# Shaping a minibinder against nitrogen regulatory protein P-II

The target is nitrogen regulatory protein P-II from Rhodospirillaceae.

Target sequence: MANLYPEKLITIITTSMLEERLVRVFHERGTSGYTIVPARGAGSRGEQTGMDFDANILVKVVLPADRMDPVLGDLKRLIGQGHHLTIYVGDVAVIRPEKFTKPFGA

Starting binder sequence: MEREIRYRGKTYILREDGDDVRIFLVEDDGSRRLVAEFDRSLLEKFGVDLDYLVGSLVIMHALMPDVKISSRYFISLEGPIPIRWSN

Predicted complex (target, then binder):
Amino acid sequence: MANLYPEKLITIITTSMLEERLVRVFHERGTSGYTIVPARGAGSRGEQTGMDFDANILVKVVLPADRMDPVLGDLKRLIGQGHHLTIYVGDVAVIRPEKFTKPFGA
Amino acid sequence: MEREIRYRGKTYILREDGDDVRIFLVEDDGSRRLVAEFDRSLLEKFGVDLDYLVGSLVIMHALMPDVKISSRYFISLEGPIPIRWSN
Repeated sequence: MANLYPEKLITIITTSMLEERLVRVFHERGTSGYTIVPARGAGSRGEQTGMDFDANILVKVVLPADRMDPVLGDLKRLIGQGHHLTIYVGDVAVIRPEKFTKPFGA
Repeated sequence: MEREIRYRGKTYILREDGDDVRIFLVEDDGSRRLVAEFDRSLLEKFGVDLDYLVGSLVIMHALMPDVKISSRYFISLEGPIPIRWSN
């Protein structure tokens, strides 16, 4: 019996100034499975390289594929408003309680 | 051209060879391990800042070292940018 389900992992790297807005996106879209990790310390000190960026949080949210498009739409809207977000989408397997598990091929 | 990026006690090397952009982690023995690779020309087409993308990849690698992600896209207003990733 398989207890793993395929889901999408959305990873967002951006400024902490957007944290509250991102939380609102997740709540309005019914997404409660998110984690926010401090990412301060980004930036080069081989210094003459000139690398400079203002990303200081990493946000992870896991959700079913059919719930992804509304969330991505809201994130793209933030980008369209001039906010800098780097968004990565990946595939993950999620462990669920057996009582909610359906065998594939049933 | 190479630039050094230090983040949370790790050292990464950004190498640019024309449009080929590679990011390496410098291991404790001084060897370099490829972390990410992408085509810089696609960033200009989609209006994506190189420094932001490179910084985000370094952050993601450093903070998510044990996660295997089968596909990665940088989503912009113009569309996704393919990135080859290696842990």

All structures here are computer models of the target with its binder, and all binding outcomes are predicted from them, not measured.

## Strand 5, helix 2 and their neighbours

Q: What does S70Y/Y73L, in the binder's strand 5, do to the starting design?

A: It is predicted to weaken binding, so the starting design remains the baseline, the best so far. Binder S70 hydrogen-bonds to target D91, while Y73 only grazes target I87, Y88 and V89. The variant cannot be placed reliably. A bulky tyrosine may not reproduce serine's short-range bond, though either replacement could be responsible.

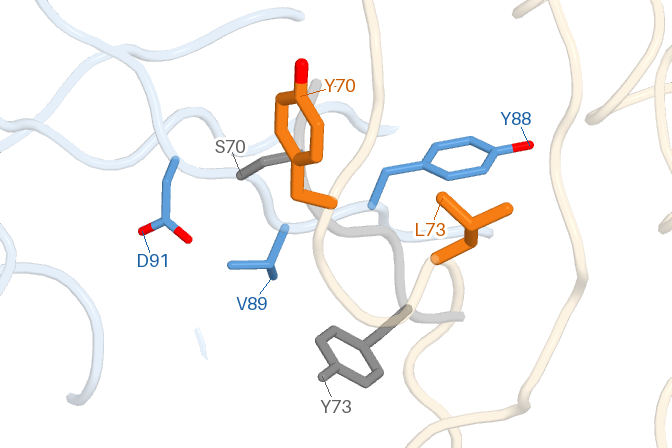
Y73L and S70Y near target Y88, V89 and D91, with old side chains gray, new ones orange and target residues blue. Only one of the repeated predictions is pictured each time, with dashes for its possible hydrogen bonds; a bond that most other predictions lack is treated as absent in the text.

Q: How does L63I/L77I, in helix 2 and the loop after strand 5, fare?

A: The model finds it less likely to bind, and the baseline stays. Binder L63 rests against target A39 and L58, and L77 against target I79 and G80. No dependable complex emerges for the variant. Isoleucine is as hydrophobic as leucine but branches nearer the backbone, so shape may matter at one or both sites.

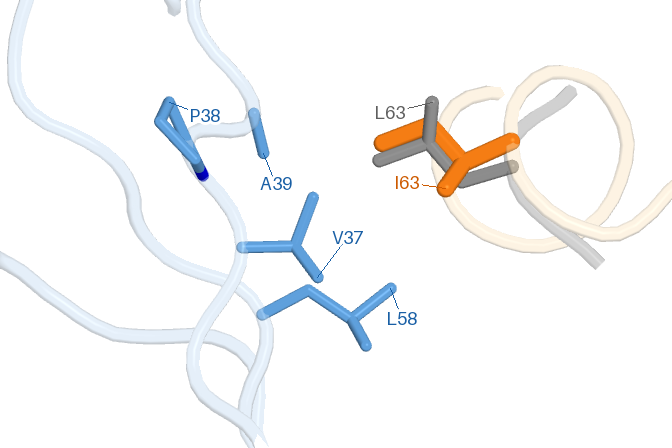
L63I beside target V37, P38, A39 and L58.

Q: What follows from Y52N/I75W, in helix 2 and strand 5?

A: The pair is predicted to be tolerated, without gain, and is not kept. Binder Y52 lies against target F53 and H84, whereas the smaller N52 only brushes target G50 and F53. W75 retains isoleucine's packing with target L72, K76 and I87 and its backbone bond to I87, suggesting room for a large ring. Elsewhere, some packing with target A39 and M51 is lost.

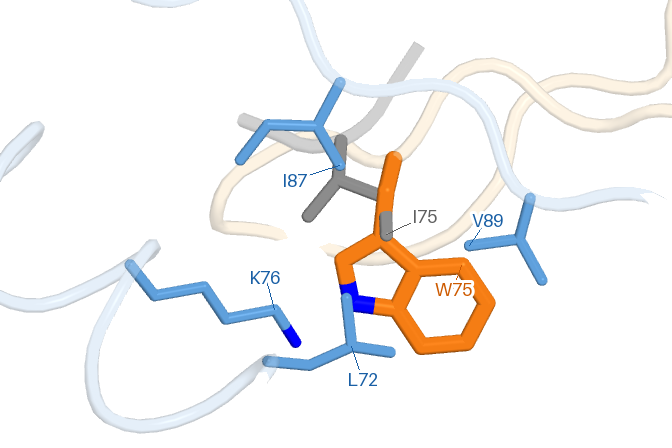
I75W among target L72, K76, I87 and V89.

Q: What is the effect of Y7D/L77V, in strand 1 and the loop after strand 5?

A: It is predicted to be damaging and is dropped. Binder Y7 covers target A39 and G41 and hydrogen-bonds to the A39 backbone. A short, charged aspartate probably cannot do both jobs, and valine may fall short of target I79 and G80. The variant has no trustworthy placement to confirm either idea.

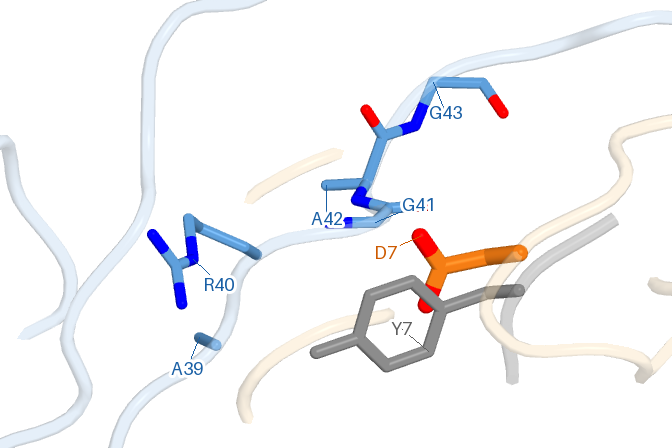
Y7D laid onto the baseline's pose, with target A39, R40, G41, A42 and G43.

Q: How does E4A/M60L/I75W, across strand 1, helix 2 and strand 5, compare?

A: Predicted binding is about unchanged, so the baseline stands. Binder position 4 skims target T49 as either residue. L60 keeps methionine's contact with target T11 and Y88 but loses I13. W75 again fits against target L72, K76 and I87, this time without the backbone bond. Positions 60 and 75 seem to accept some hydrophobic alternatives.

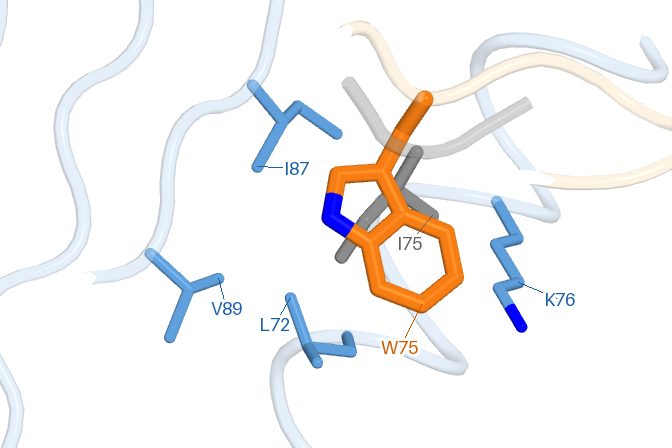
I75W with target L72, K76, I87 and V89.

Q: What happens with L57I/Y73R, in helix 2 and strand 5?

A: Binding is predicted to weaken, and neither replacement is retained. Binder L57 leans on target Y88, and Y73 lightly touches target I87 through V89. The model gives no convincing arrangement for the variant, so contacts cannot tell whether the altered branching or the added charge is at fault.

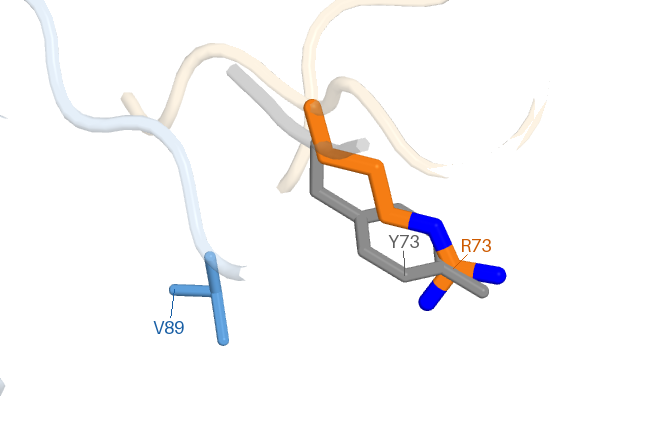
Y73R beside target V89.

## Around target Y88

Q: What does F74L/S76T, both in strand 5, bring?

A: It is predicted to be advantageous and becomes the baseline. Binder F74 sits against target T86, while L74 meets target Y88 instead. T76 grazes target K76, where serine has no stable partner. Binder S70 gains a backbone bond to target D91, and binder R8 and I69 gain packing with target A39 and L9, respectively, although other contacts with A39 and M51 disappear. Leucine may let the strand settle more closely, but its effect is not isolated.

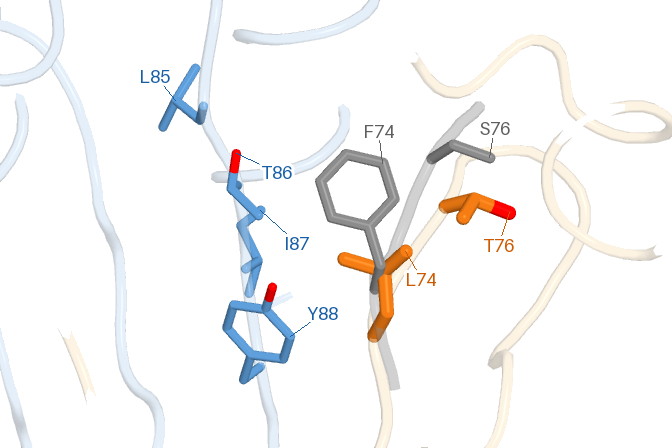
F74L and S76T along target L85, T86, I87 and Y88.

Q: How does helix 2 respond to L53A/G55K/L57I?

A: The trio is predicted to strengthen binding greatly and is carried forward. Binder G55 hardly reaches target M51, but K55 lies against both M51 and F53, plausibly using the hydrocarbon part of its long side chain. A53 exchanges leucine's packing against target Y88 for a hydrogen bond from its backbone, and binder I57 stays on Y88. Binder Y52 gains packing with target F53, as does M60 with target I13. Less bulk near Y88 and more reach toward M51 may seat the helix better.

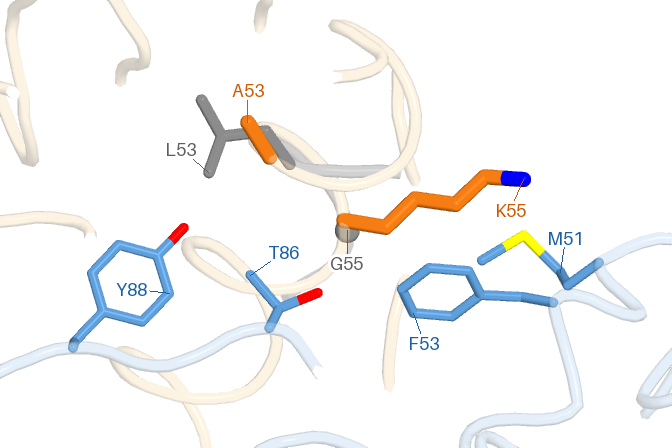
G55K and L53A with target M51, F53, T86 and Y88.

Q: Where does K55G/S56T/L74F, in helix 2 and strand 5, lead?

A: By the model, this variant is far less likely to bind, and it is discarded. In the baseline, binder K55 covers target M51 and F53, and L74 touches target Y88. Binder S56 nestles among target I13, T86 and Y88, hydrogen-bonding to the last. The variant lacks a reliable pose. Glycine removes the lysine's packing surface, and threonine's extra methyl may crowd a tight site.

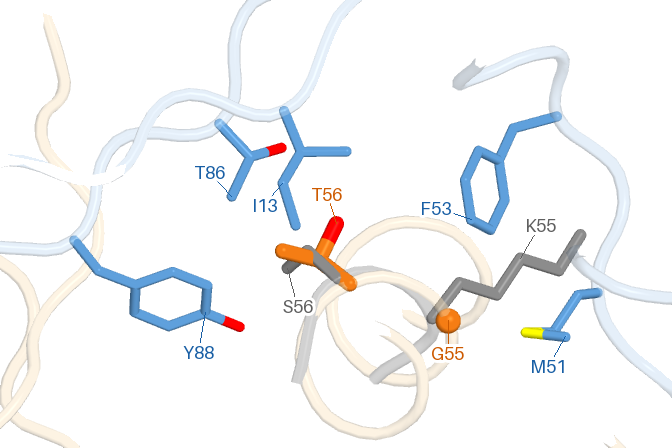
S56T and K55G near target I13, M51, F53, T86 and Y88.

## Strand 1, the loops and the adjoining surface

Q: What comes of Y7V/L74I, in strands 1 and 5?

A: A large loss of binding is predicted, so the baseline holds. Valine lacks both the ring and the hydroxyl of binder Y7, which engages target A39 and G41. Isoleucine may fit target Y88 less well than L74 does. Both explanations are inferences, since the variant finds no clear position on the target.

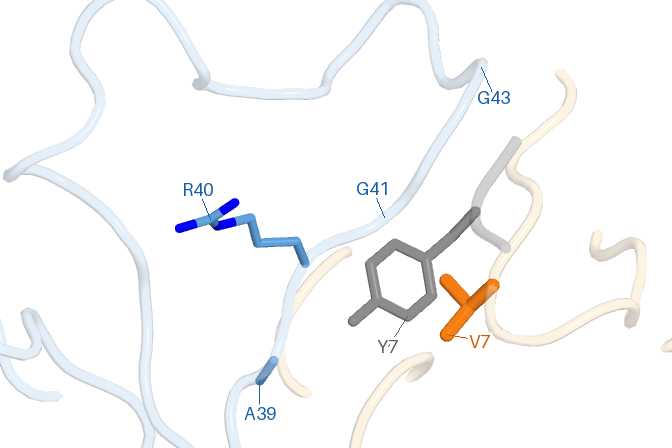
Y7V beside target A39, R40, G41 and G43.

Q: How does R6Q/R8N/M64F, in strand 1 and two loops, turn out?

A: It is predicted to be very damaging and is not adopted. Binder position 6 has no lasting contact either way. R8 bonds to the backbone of target P38 and R40 and rests on A39, while N8 keeps only the R40 bond. Binder M64 touches target L9, L58 and K60, whereas F64 meets target I13, V37, P38, A39, I57 and L58. The binder shifts, forming new backbone bonds but losing Y7's hold on target A39 and G41 and Y52's on target F53. The ring's broader contact may come at the expense of the overall fit.

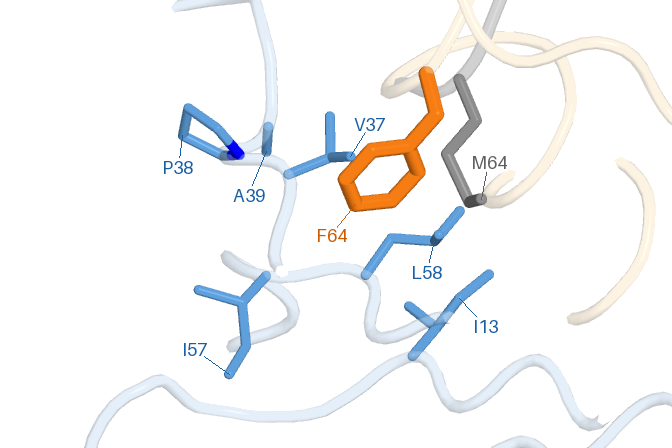
M64F, with the old binder laid onto the new pose, among target I13, V37, P38, A39, I57 and L58.

Q: What does I57L/L74M/T76I, in helix 2 and strand 5, do?

A: It is predicted to weaken binding sharply and is set aside. Binder I57 and L74 both press against target Y88, and T76 just reaches target K76. No credible complex is obtained for the variant, and the old contacts do not explain so large a loss from such modest replacements.

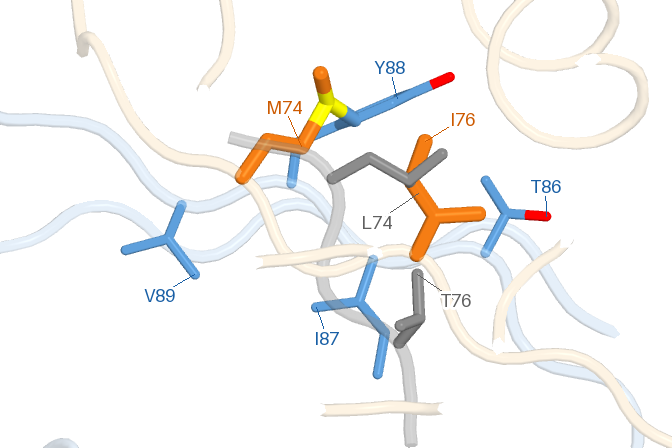
L74M and T76I along target T86, I87, Y88 and V89.

Q: What about R6S/I69H, in strand 1 and the loop before strand 5?

A: Binding becomes much less likely in the model, leaving the baseline in place. Binder R6 has no consistent target partner here, while I69 lies over target G90. A more polar histidine may suit that close approach poorly, although the variant's placement is too uncertain to show it.

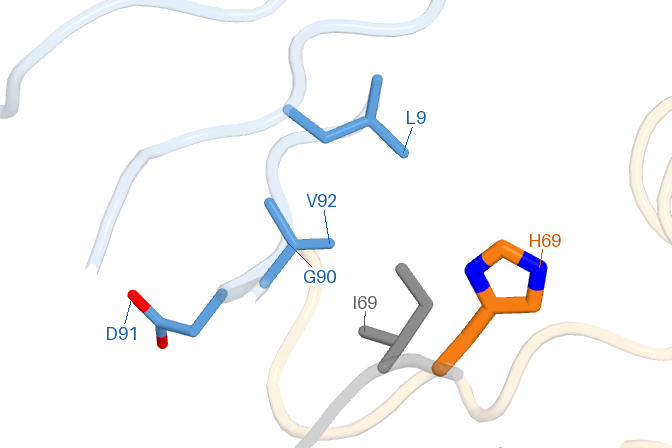
I69H laid onto the baseline's pose, with target L9, G90, D91 and V92.

Q: How does R8K/L74Y, in the loop after strand 1 and in strand 5, perform?

A: The pair is predicted to be strongly damaging and is dropped. Binder K8 keeps the bond to target R40's backbone but loses arginine's contacts with P38 and A39, suggesting that charge alone cannot replace the branched guanidinium group. Y74 touches target T86 as well as Y88. Despite new contacts around target M51, D52 and F53, binder A53 loses its bond to target Y88, and Y52 and M60 lose packing with target F53 and I13, respectively. The ring at 74 may be unsettling the helix.

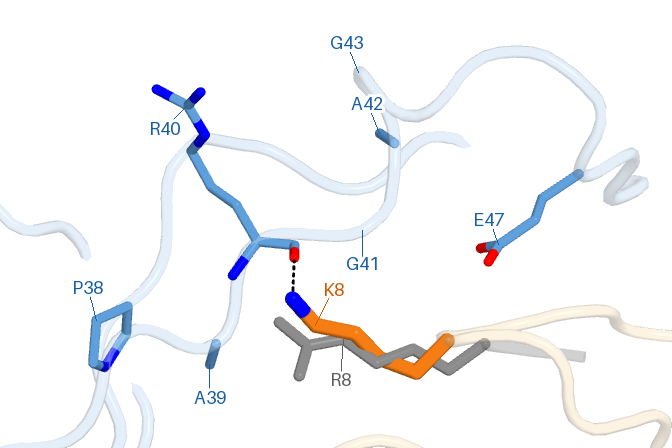
R8K near target P38, A39, R40, G41, A42, G43 and E47.

## The face and edge of the target's sheet

Q: What results from I57L/R72L, in helix 2 and strand 5?

A: Binding is predicted to strengthen, and both replacements enter the baseline. Binder positions 57 and 72 each contact target Y88 before and after, so the partners alone do not explain the gain. A neutral leucine at 72 may be easier to bury against that ring than arginine, though the return to L57 could also contribute.

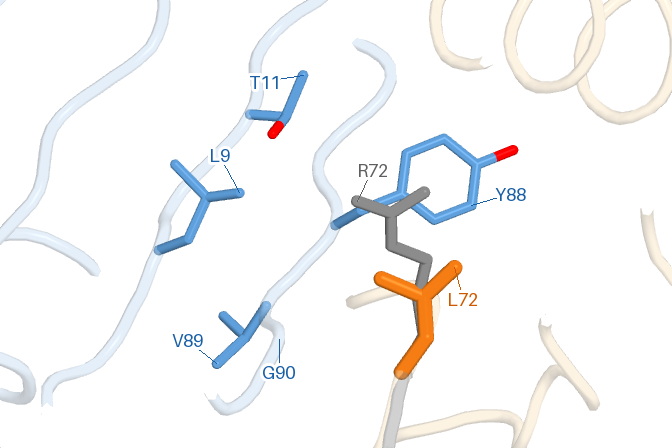
R72L with target L9, T11, Y88, V89 and G90.

Q: What is the outcome of R8G/L74F/I75V, in the loop after strand 1 and in strand 5?

A: The design is less likely to bind, by the model, and is not kept. Binder G8 gives up arginine's contacts with target P38, A39 and R40. F74 adds target T86 to its Y88 contact, and V75 preserves isoleucine's partners. Binder Y73 gains target V89, while I59 and I69 lose target I13 and L9, respectively. The missing arginine bonds are a plausible cause, with F74 another.

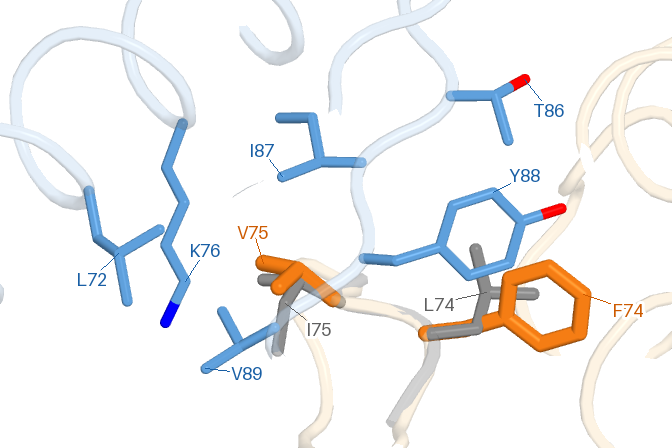
I75V and L74F among target L72, K76, T86, I87, Y88 and V89.

Q: How does A53R/M60N/K68P, in helix 2 and the following loop, fare?

A: It is predicted to be severely damaging, so the baseline stays. Binder A53 bonds through its backbone to target Y88, M60 covers target T11, I13 and Y88, and K68 skims target D91 and V92. The variant cannot be positioned with confidence. Arginine may crowd the helix, asparagine may sacrifice hydrophobic packing, and proline may distort the loop.

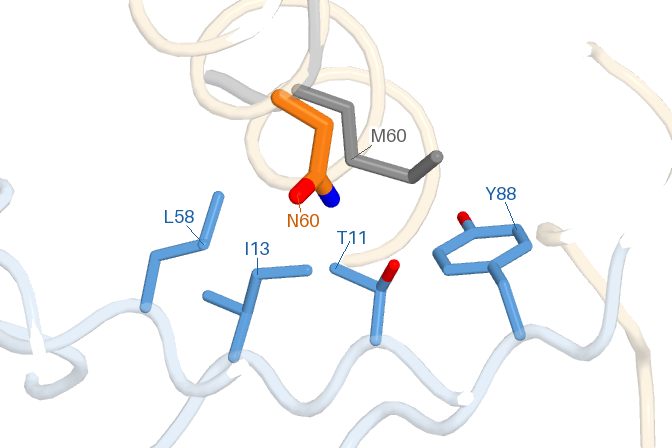
M60N laid onto the baseline's pose, with target T11, I13, L58 and Y88.

Q: What does Y52N/I75Y/L77F, in helix 2, strand 5 and the next loop, produce?

A: The set is predicted to be tolerated but no better, and is not carried forward. Binder N52 trades tyrosine's packing with target F53 and H84 for a hydrogen bond to target T86. Y75 keeps the backbone bond to target I87 and contact with K76, swapping target V89 for target L72. F77, like leucine, meets target K76 and I79. This edge appears to have space for aromatic rings.

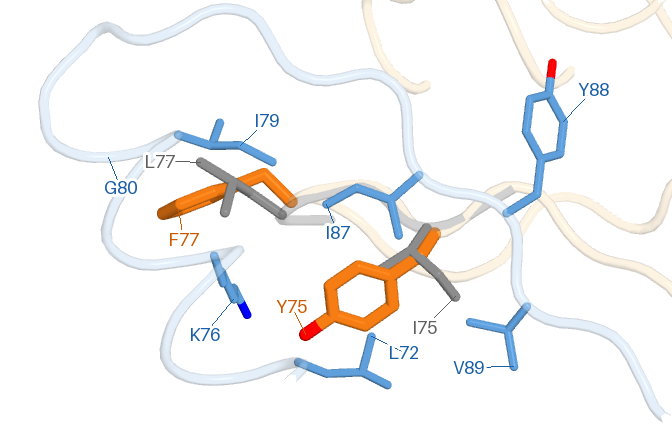
I75Y and L77F near target L72, K76, I79, G80, I87, Y88 and V89.

Q: What happens with M60F/L72A/L74M, in helix 2 and strand 5?

A: Weaker binding is predicted, and the baseline holds. Binder F60 retains target T11 and Y88 but loses I13. A72 leaves target Y88 and only brushes V89 and G90, while M74 stays on Y88. Although new contacts appear elsewhere, binder S56 loses its packing and bond with target Y88, bonding to T86 instead. A looser enclosure of Y88 may account for the decline.

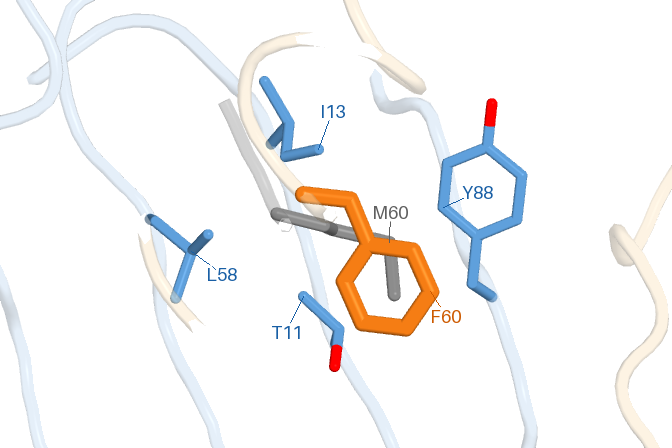
M60F beside target T11, I13, L58 and Y88.

## The whole interface

The best design carries L53A/G55K/R72L/F74L/S76T, with position 57 back at leucine. Its modelled interface is confident, and it is predicted to bind far better than the starting design.

Final binder sequence: MEREIRYRGKTYILREDGDDVRIFLVEDDGSRRLVAEFDRSLLEKFGVDLDYAVKSLVIMHALMPDVKISSLYLITLEGPIPIRWSN

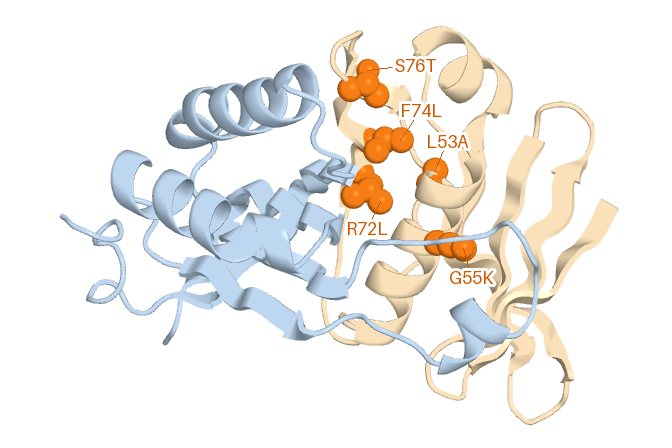
The final complex, with the target pale blue, the binder pale orange and side chains that differ from the start as orange spheres.

Every trial combines replacements, so preferences at single positions are inferences. Above all, the predictions favor a close fit around target Y88: small residues at binder 53 and 56, with alanine's backbone and serine supplying hydrogen bonds, and aliphatic side chains at 57, 72 and 74, all leucine in the best design. Binder strand 5 pairs through its backbone with target I87, V89 and D91.

Across the rest of the surface, they favor a long side chain such as lysine at binder 55, reaching target M51 and F53, and hydrophobic residues at binder 59, 60, 63, 64 and 69. Binder Y7 and R8 supply the ring and hydrogen-bond donors that hold target P38 through G41. There is more freedom at binder 52, 75 and 77, where asparagine at the first and aromatic rings at the other two are tolerated.

The predictions argue against shortening binder Y7 or R8, putting rings at 64 or 74, enlarging 53 or 56, making 60 or 69 polar, or stripping back the side chains at 55 and 72. Even the similar isoleucine and methionine at 74 appear only in variants predicted to bind less well, which suggests that this target needs a matching shape as well as a hydrophobic surface.